Biochemist: A phenylalanine in one of the target's loops sits among side chains from two binder helices. The target is a Thalassoglobus protein annotated as polyketide cyclase / dehydrase and lipid transport, possibly just one domain.

Target: MPVFENTSSLACSVEGLFDFMSRPENVVKVSNPDLGIKFVSPPETLSQGVELEFQIASFGQIHTLKYQVVEYNSPSLIVEEQREGPMKAWRHHHIYQAGPDGCSKIDRVEFEPPGGMVGFFLTEAKIIDQLEDGMFIRDQKLKEFIEQGIIS

Starting minibinder: SVMEKTRAQTAKQVEKLKDPEMRAAIIAAFFVVFTGSRKTDIEKLEELIEMHKAFVEANKDDPDKKDIVKTFQKLIKLLEELLEEAKAQ

Predicted structure:
Amino acid sequence: MPVFENTSSLACSVEGLFDFMSRPENVVKVSNPDLGIKFVSPPETLSQGVELEFQIASFGQIHTLKYQVVEYNSPSLIVEEQREGPMKAWRHHHIYQAGPDGCSKIDRVEFEPPGGMVGFFLTEAKIIDQLEDGMFIRDQKLKEFIEQGIIS
Amino acid sequence: SVMEKTRAQTAKQVEKLKDPEMRAAIIAAFFVVFTGSRKTDIEKLEELIEMHKAFVEANKDDPDKKDIVKTFQKLIKLLEELLEEAKAQ
Repeated sequence: MPVFENTSSLACSVEGLFDFMSRPENVVKVSNPDLGIKFVSPPETLSQGVELEFQIASFGQIHTLKYQVVEYNSPSLIVEEQREGPMKAWRHHHIYQAGPDGCSKIDRVEFEPPGGMVGFFLTEAKIIDQLEDGMFIRDQKLKEFIEQGIIS
Repeated sequence: SVMEKTRAQTAKQVEKLKDPEMRAAIIAAFFVVFTGSRKTDIEKLEELIEMHKAFVEANKDDPDKKDIVKTFQKLIKLLEELLEEAKAQ
């Protein structure tokens, strides 16, 4: 099973970053805007067992994805698993630790790419490229929020 | 922009296909390239053309995929024209 792992060093507290990232509204703010992510009736804050539904609008069509928070351990860990979506399997560990600049966030994604004709294009390599792009964009936006004092 | 024209041409071709899996495949090809924030328009177009050509080569002899292969062949031609437009900028 392919695995992607990324470590980000951020100048904020572990608790501050965890609280910020535990709010679906904030996740959207640090995502790639080209994805067009819209949550469907999300909770204000994530918790154990919550199911998240969001939609991606593409080519006049709406694609629905569902993920579940299978582990929630404030302020150090959130684990999400795909329940409905393009992957055969998707599990994302969000790990928050003290680090040299304040917080070290580790993202570990275990995934199985889709099959069929979609899988011809959405390959392991392309999924890793998308994850790398996503981490780059997220970290730039997080640094802006830290600089603005929104995350401390 | 060239990528906006690319999206429009892709949308036009997706509309012509009735099979949801075929539509999803074309959308997936565009999506994995379109959302790449670290690539130039020329790099995106070159990659998209390469992916379409690879799909055509792998599936040209499968009678069940005749419609989507034909659609990708038409898209390759259109994308090559857009690539030349981008290079002329």

Structural biologist: That is the target's F59. Every structure and outcome here is computed rather than measured, with each replacement's effect inferred from the predicted interface. Each step is compared with the template, the best design so far.

Biochemist: Binder R7, in helix 1, lies against that ring. What does R7S do?

Structural biologist: It is computed to be strongly unfavorable. Serine hardly reaches target F59, and binder I27 leaves the ring too. Arginine's long aliphatic stem probably provides cover that serine cannot.

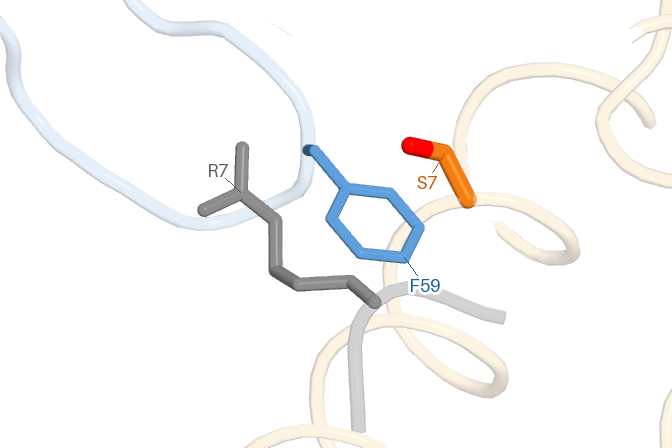
Binder R7S beside target F59, with the old binder overlaid on the new pose, the old side chain gray, the new one orange and target residues blue. Only one of the repeated predictions is pictured each time, with dashes for its possible hydrogen bonds; the text follows the consensus of the predictions, so the two can differ.

Biochemist: In helix 2, binder A25 touches target M117 and F121. How about A25L?

Structural biologist: That gives a poorer predicted binder. Leucine keeps both partners, but binder I68 loses target M117, so the added bulk may disturb neighboring packing.

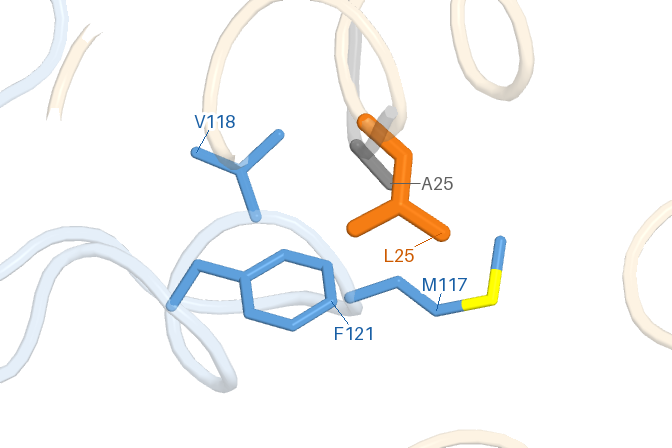
Binder A25L with target M117, V118 and F121.

Biochemist: And A25M, a more flexible chain against the same two residues?

Structural biologist: It is also expected to hurt. Methionine adds target V118 to those contacts, yet touching more brings no benefit. The spot seems to suit a small residue.

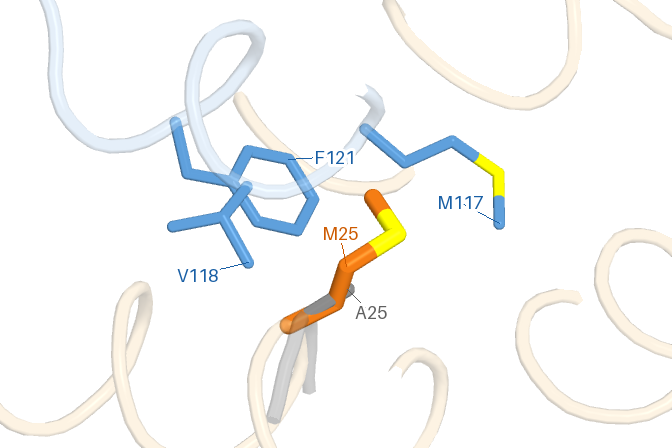
Binder A25M with target M117, V118 and F121.

Biochemist: A25V+F31Y changes that alanine along with binder F31, which rests on target L35.

Structural biologist: The pair is predicted to be damaging. Valine reaches target V118, while binder I68 again loses M117. Tyrosine trades L35 for target S58 and F59, with hydrogen bonds to S58 and, through the backbone, Q130. Crowding at position 25 would fit, but either replacement could be responsible.

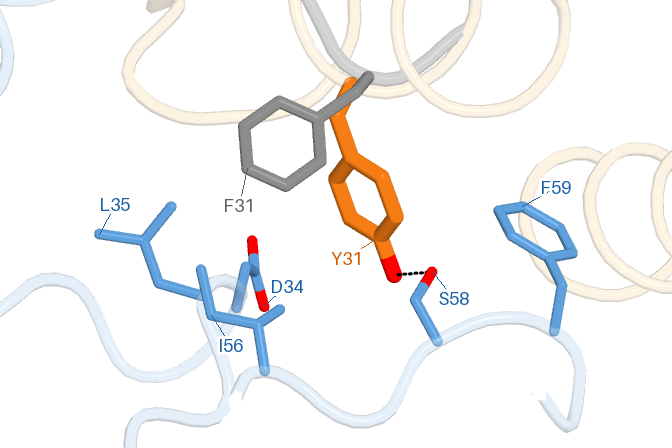
Binder F31Y with target D34, L35, I56, S58 and F59.

Biochemist: What of R7S+F31M, replacing the binder's partners for target F59 and L35?

Structural biologist: It is predicted to be tolerated, about level with the template, which remains the starting design. Serine only grazes target F59, as does methionine, which also brushes Q130. Since R7S alone is so costly, F31M appears to compensate, though the contacts don't show how.

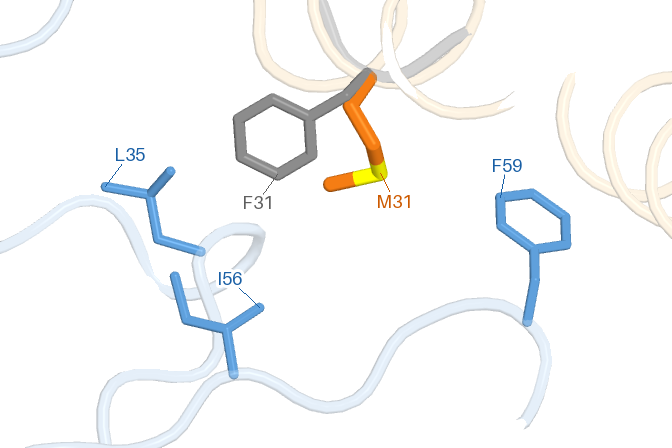
Binder F31M with target L35, I56 and F59.

Biochemist: Binder F55, in helix 3, contacts target M117, F120 and F121. What happens with F55L?

Structural biologist: A much poorer predicted binder results. Leucine keeps the two rings but loses M117. Binder K65 and I68 lose it too, and binder F72 loses F121. The large aromatic side chain likely holds this hydrophobic cluster together.

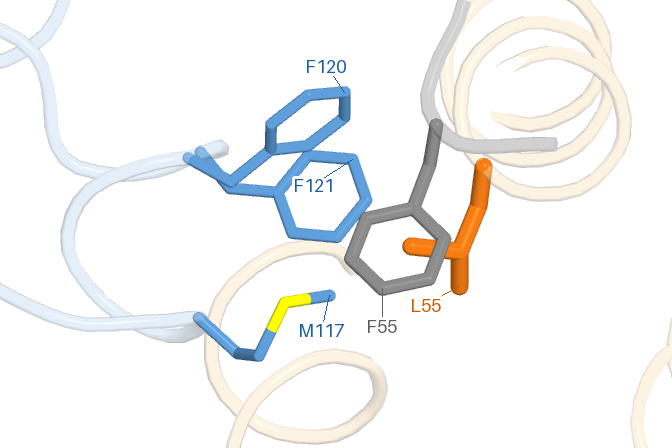
Binder F55L with target M117, F120 and F121.

Biochemist: Back at the binder ring on target L35, what about F31I?

Structural biologist: It is computed to be roughly neutral and isn't kept. Isoleucine makes only glancing contact with target S58 and Q130, suggesting that the ring's packing on L35 is dispensable.

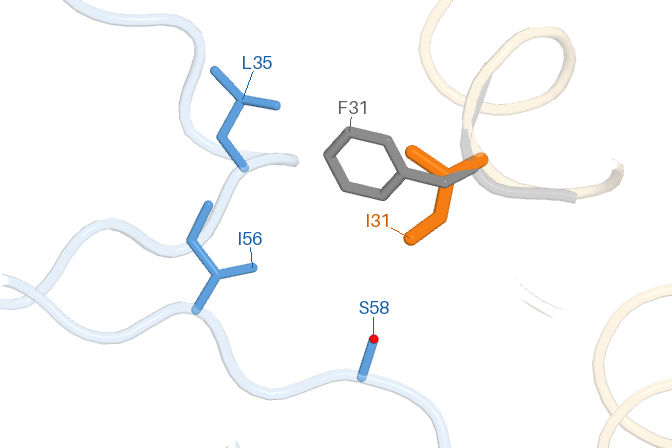
Binder F31I with target L35, I56 and S58.

Biochemist: Binder V32 leans on target L122 and makes a backbone hydrogen bond to Q130. How does V32D fare?

Structural biologist: It is expected to hurt badly. Aspartate forms a salt bridge with target K126 and hydrogen-bonds to Q130, but the L122 contact goes, as does binder S37's backbone bond to target D133. The salt bridge probably cannot repay the cost of stripping water from a carboxylate in greasy surroundings.

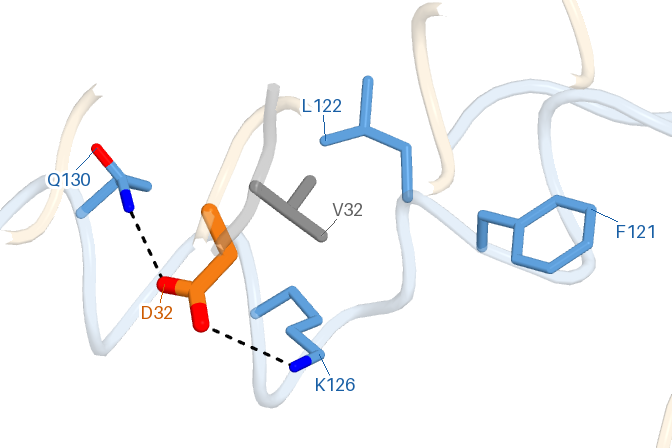
Binder V32D with target F121, L122, K126 and Q130.

Biochemist: Consider T10H+A58G. Binder T10 touches target F59, and binder A58 touches target F120.

Structural biologist: Together they are predicted to be severely damaging. Neither new residue keeps a steady contact, and binder A11 slips off F59. Histidine may fit poorly, and glycine may loosen helix 3, but their effects can't be separated.

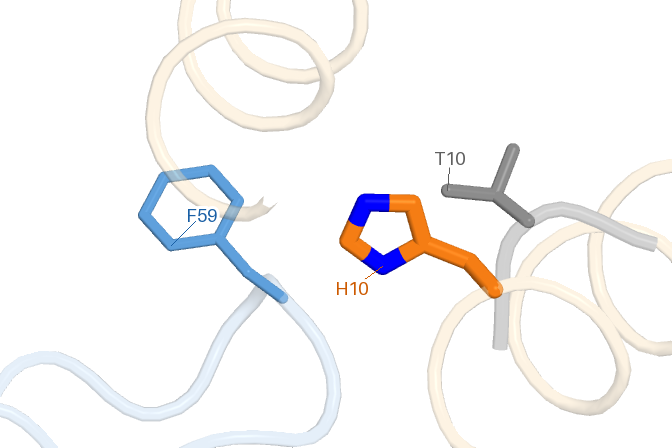
Binder T10H beside target F59.

Biochemist: In M3K+G36M, binder M3 has no steady partner, while the binder's loop residue G36 skims target Q130 and D133.

Structural biologist: This is computed to be favorable and becomes the template. Lysine forms a salt bridge with target D34, and methionine lies across target D129, Q130 and D133. Binder R38 gains a backbone bond to D133, and binder K39 is no longer near the like-charged target K126. Both replacements plausibly engage underused surface, though neither can claim the credit alone.

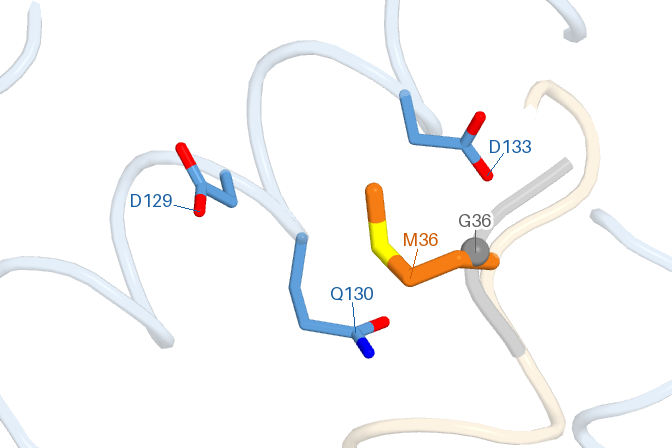
Binder G36M with target D129, Q130 and D133.

Biochemist: And T35V+M51S? Binder T35 touches target D34 and L35, hydrogen-bonding to Q130 and, through the backbone, N32. Binder M51 lies against target F121 and K126.

Structural biologist: That combination is computed to be highly unfavorable. Valine keeps the packing but neither hydrogen bond, and serine scarcely reaches target F120 and F121. Losing the hydroxyl, the hydrophobic bulk or both could explain it.

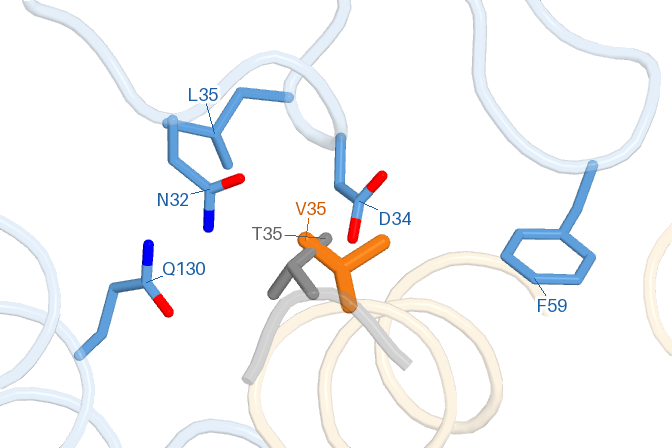
Binder T35V with target N32, D34, L35, F59 and Q130.

Biochemist: F30E+F34H replaces two binder rings, the first against target F59, the second just brushing target D34.

Structural biologist: It is expected to hurt. Both new residues keep those contacts, but binder M36 loses target D129 and Q130, and binder V32 loses its backbone bond to Q130. Glutamate may be a poor neighbor for F59, although histidine could contribute.

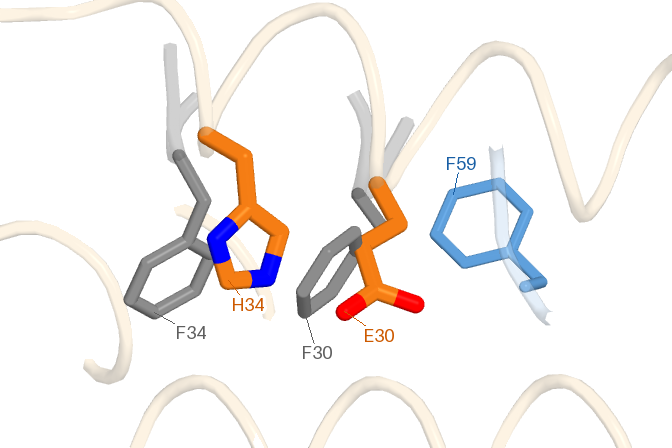
Binder F30E+F34H with target F59.

Biochemist: What about F31M alone? In this template, binder F31 sits against target L35 and I56.

Structural biologist: It is predicted to be advantageous and is carried forward. Methionine only lightly touches target D34, S58 and Q130, and binder V32 loses target L122, so the contacts don't explain the gain. Perhaps a flexible, unbranched chain settles here more easily than phenylalanine or isoleucine.

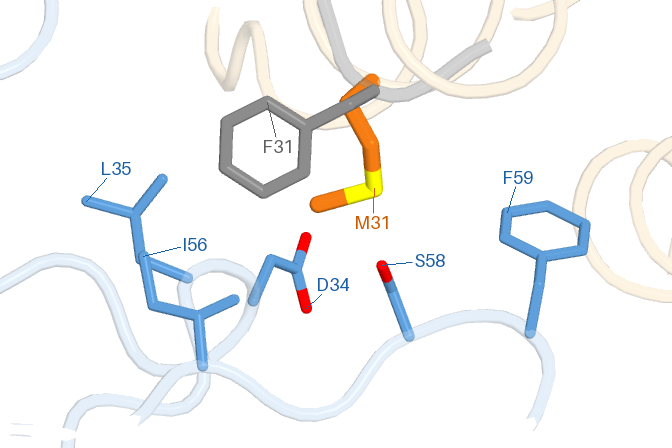
Binder F31M with target D34, L35, I56, S58 and F59.

Biochemist: Take A29V+S37D. Binder A29 meets target F121. Binder S37 touches target I137 and hydrogen-bonds to D133 through both backbone and side chain.

Structural biologist: The result is a far poorer predicted binder. Valine still meets F121. Aspartate keeps I137 and the backbone bond, but loses the side-chain bond and brings a negative charge beside D133. Repulsion is plausible, as is crowding by valine.

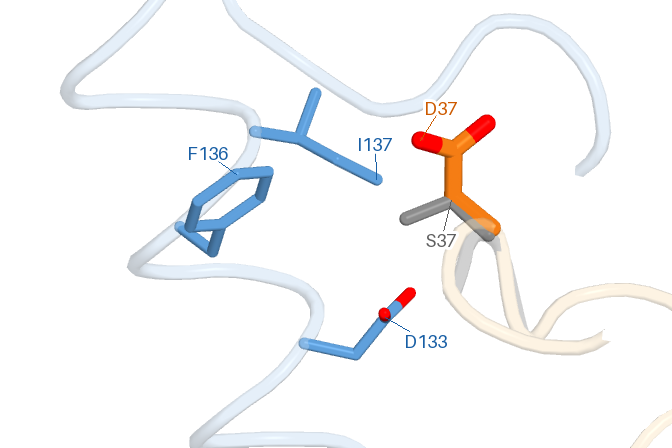
Binder S37D with target D133, F136 and I137.

Biochemist: And E21R+A24E? Binder E21 rests on target M117 and hydrogen-bonds to its backbone, while binder A24 is at the fringe of target V118.

Structural biologist: The pair is predicted to be tolerated, with no clear gain, so the template stays. Arginine largely lets go of M117, while glutamate settles against V118. The changes may cancel, or both positions may matter little.

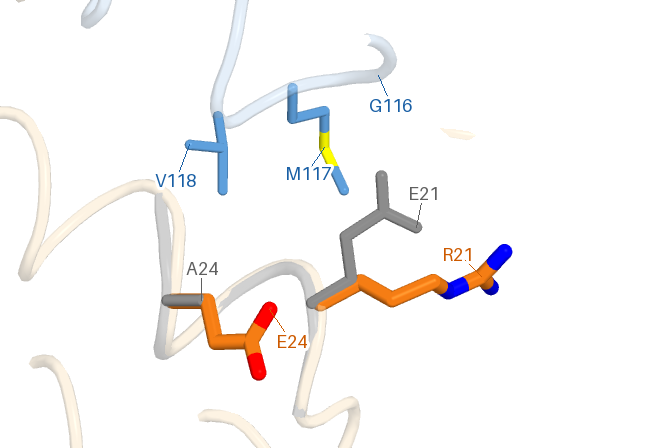
Binder E21R+A24E with target G116, M117 and V118.

Biochemist: Which design comes out best overall?

Structural biologist: The one carrying M3K+F31M+G36M, a better predicted binder than the start, with a confidently modelled interface.

Final sequence: SVKEKTRAQTAKQVEKLKDPEMRAAIIAAFMVVFTMSRKTDIEKLEELIEMHKAFVEANKDDPDKKDIVKTFQKLIKLLEELLEEAKAQ

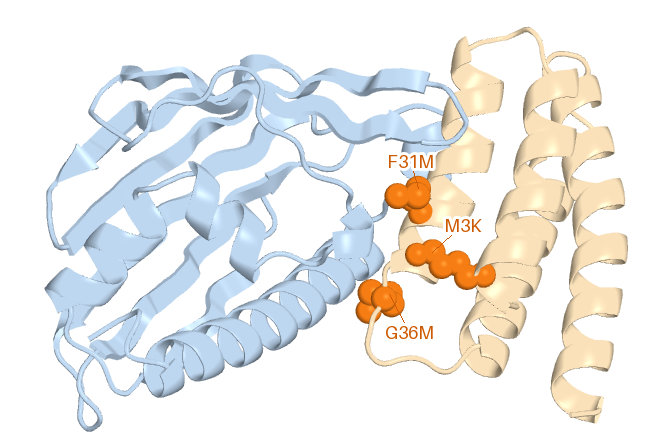
The final complex, with the target pale blue, the binder pale orange and side chains that differ from the start as orange spheres.

Biochemist: So what does this target want from a binder?

Structural biologist: The predictions favor covering two hydrophobic patches. Target F59 is surrounded by binder R7, T10, A11, I27 and F30, with a long side chain preferred at 7. Target M117, F120 and F121 favor a large aromatic at binder position 55 and a small residue at 25. Methionine is preferred at binder 31, and valine over aspartate at 32.

On the polar side, they favor binder K3 near target D34 together with M36 across target D129, Q130 and D133. Hydroxyls at binder 35 and 37, bonding to target Q130 and D133, look worth keeping, though that evidence comes only from paired replacements. They disfavor enlarging binder A25, shrinking binder F55, and placing carboxylates in hydrophobic packing or, less certainly, beside target D133.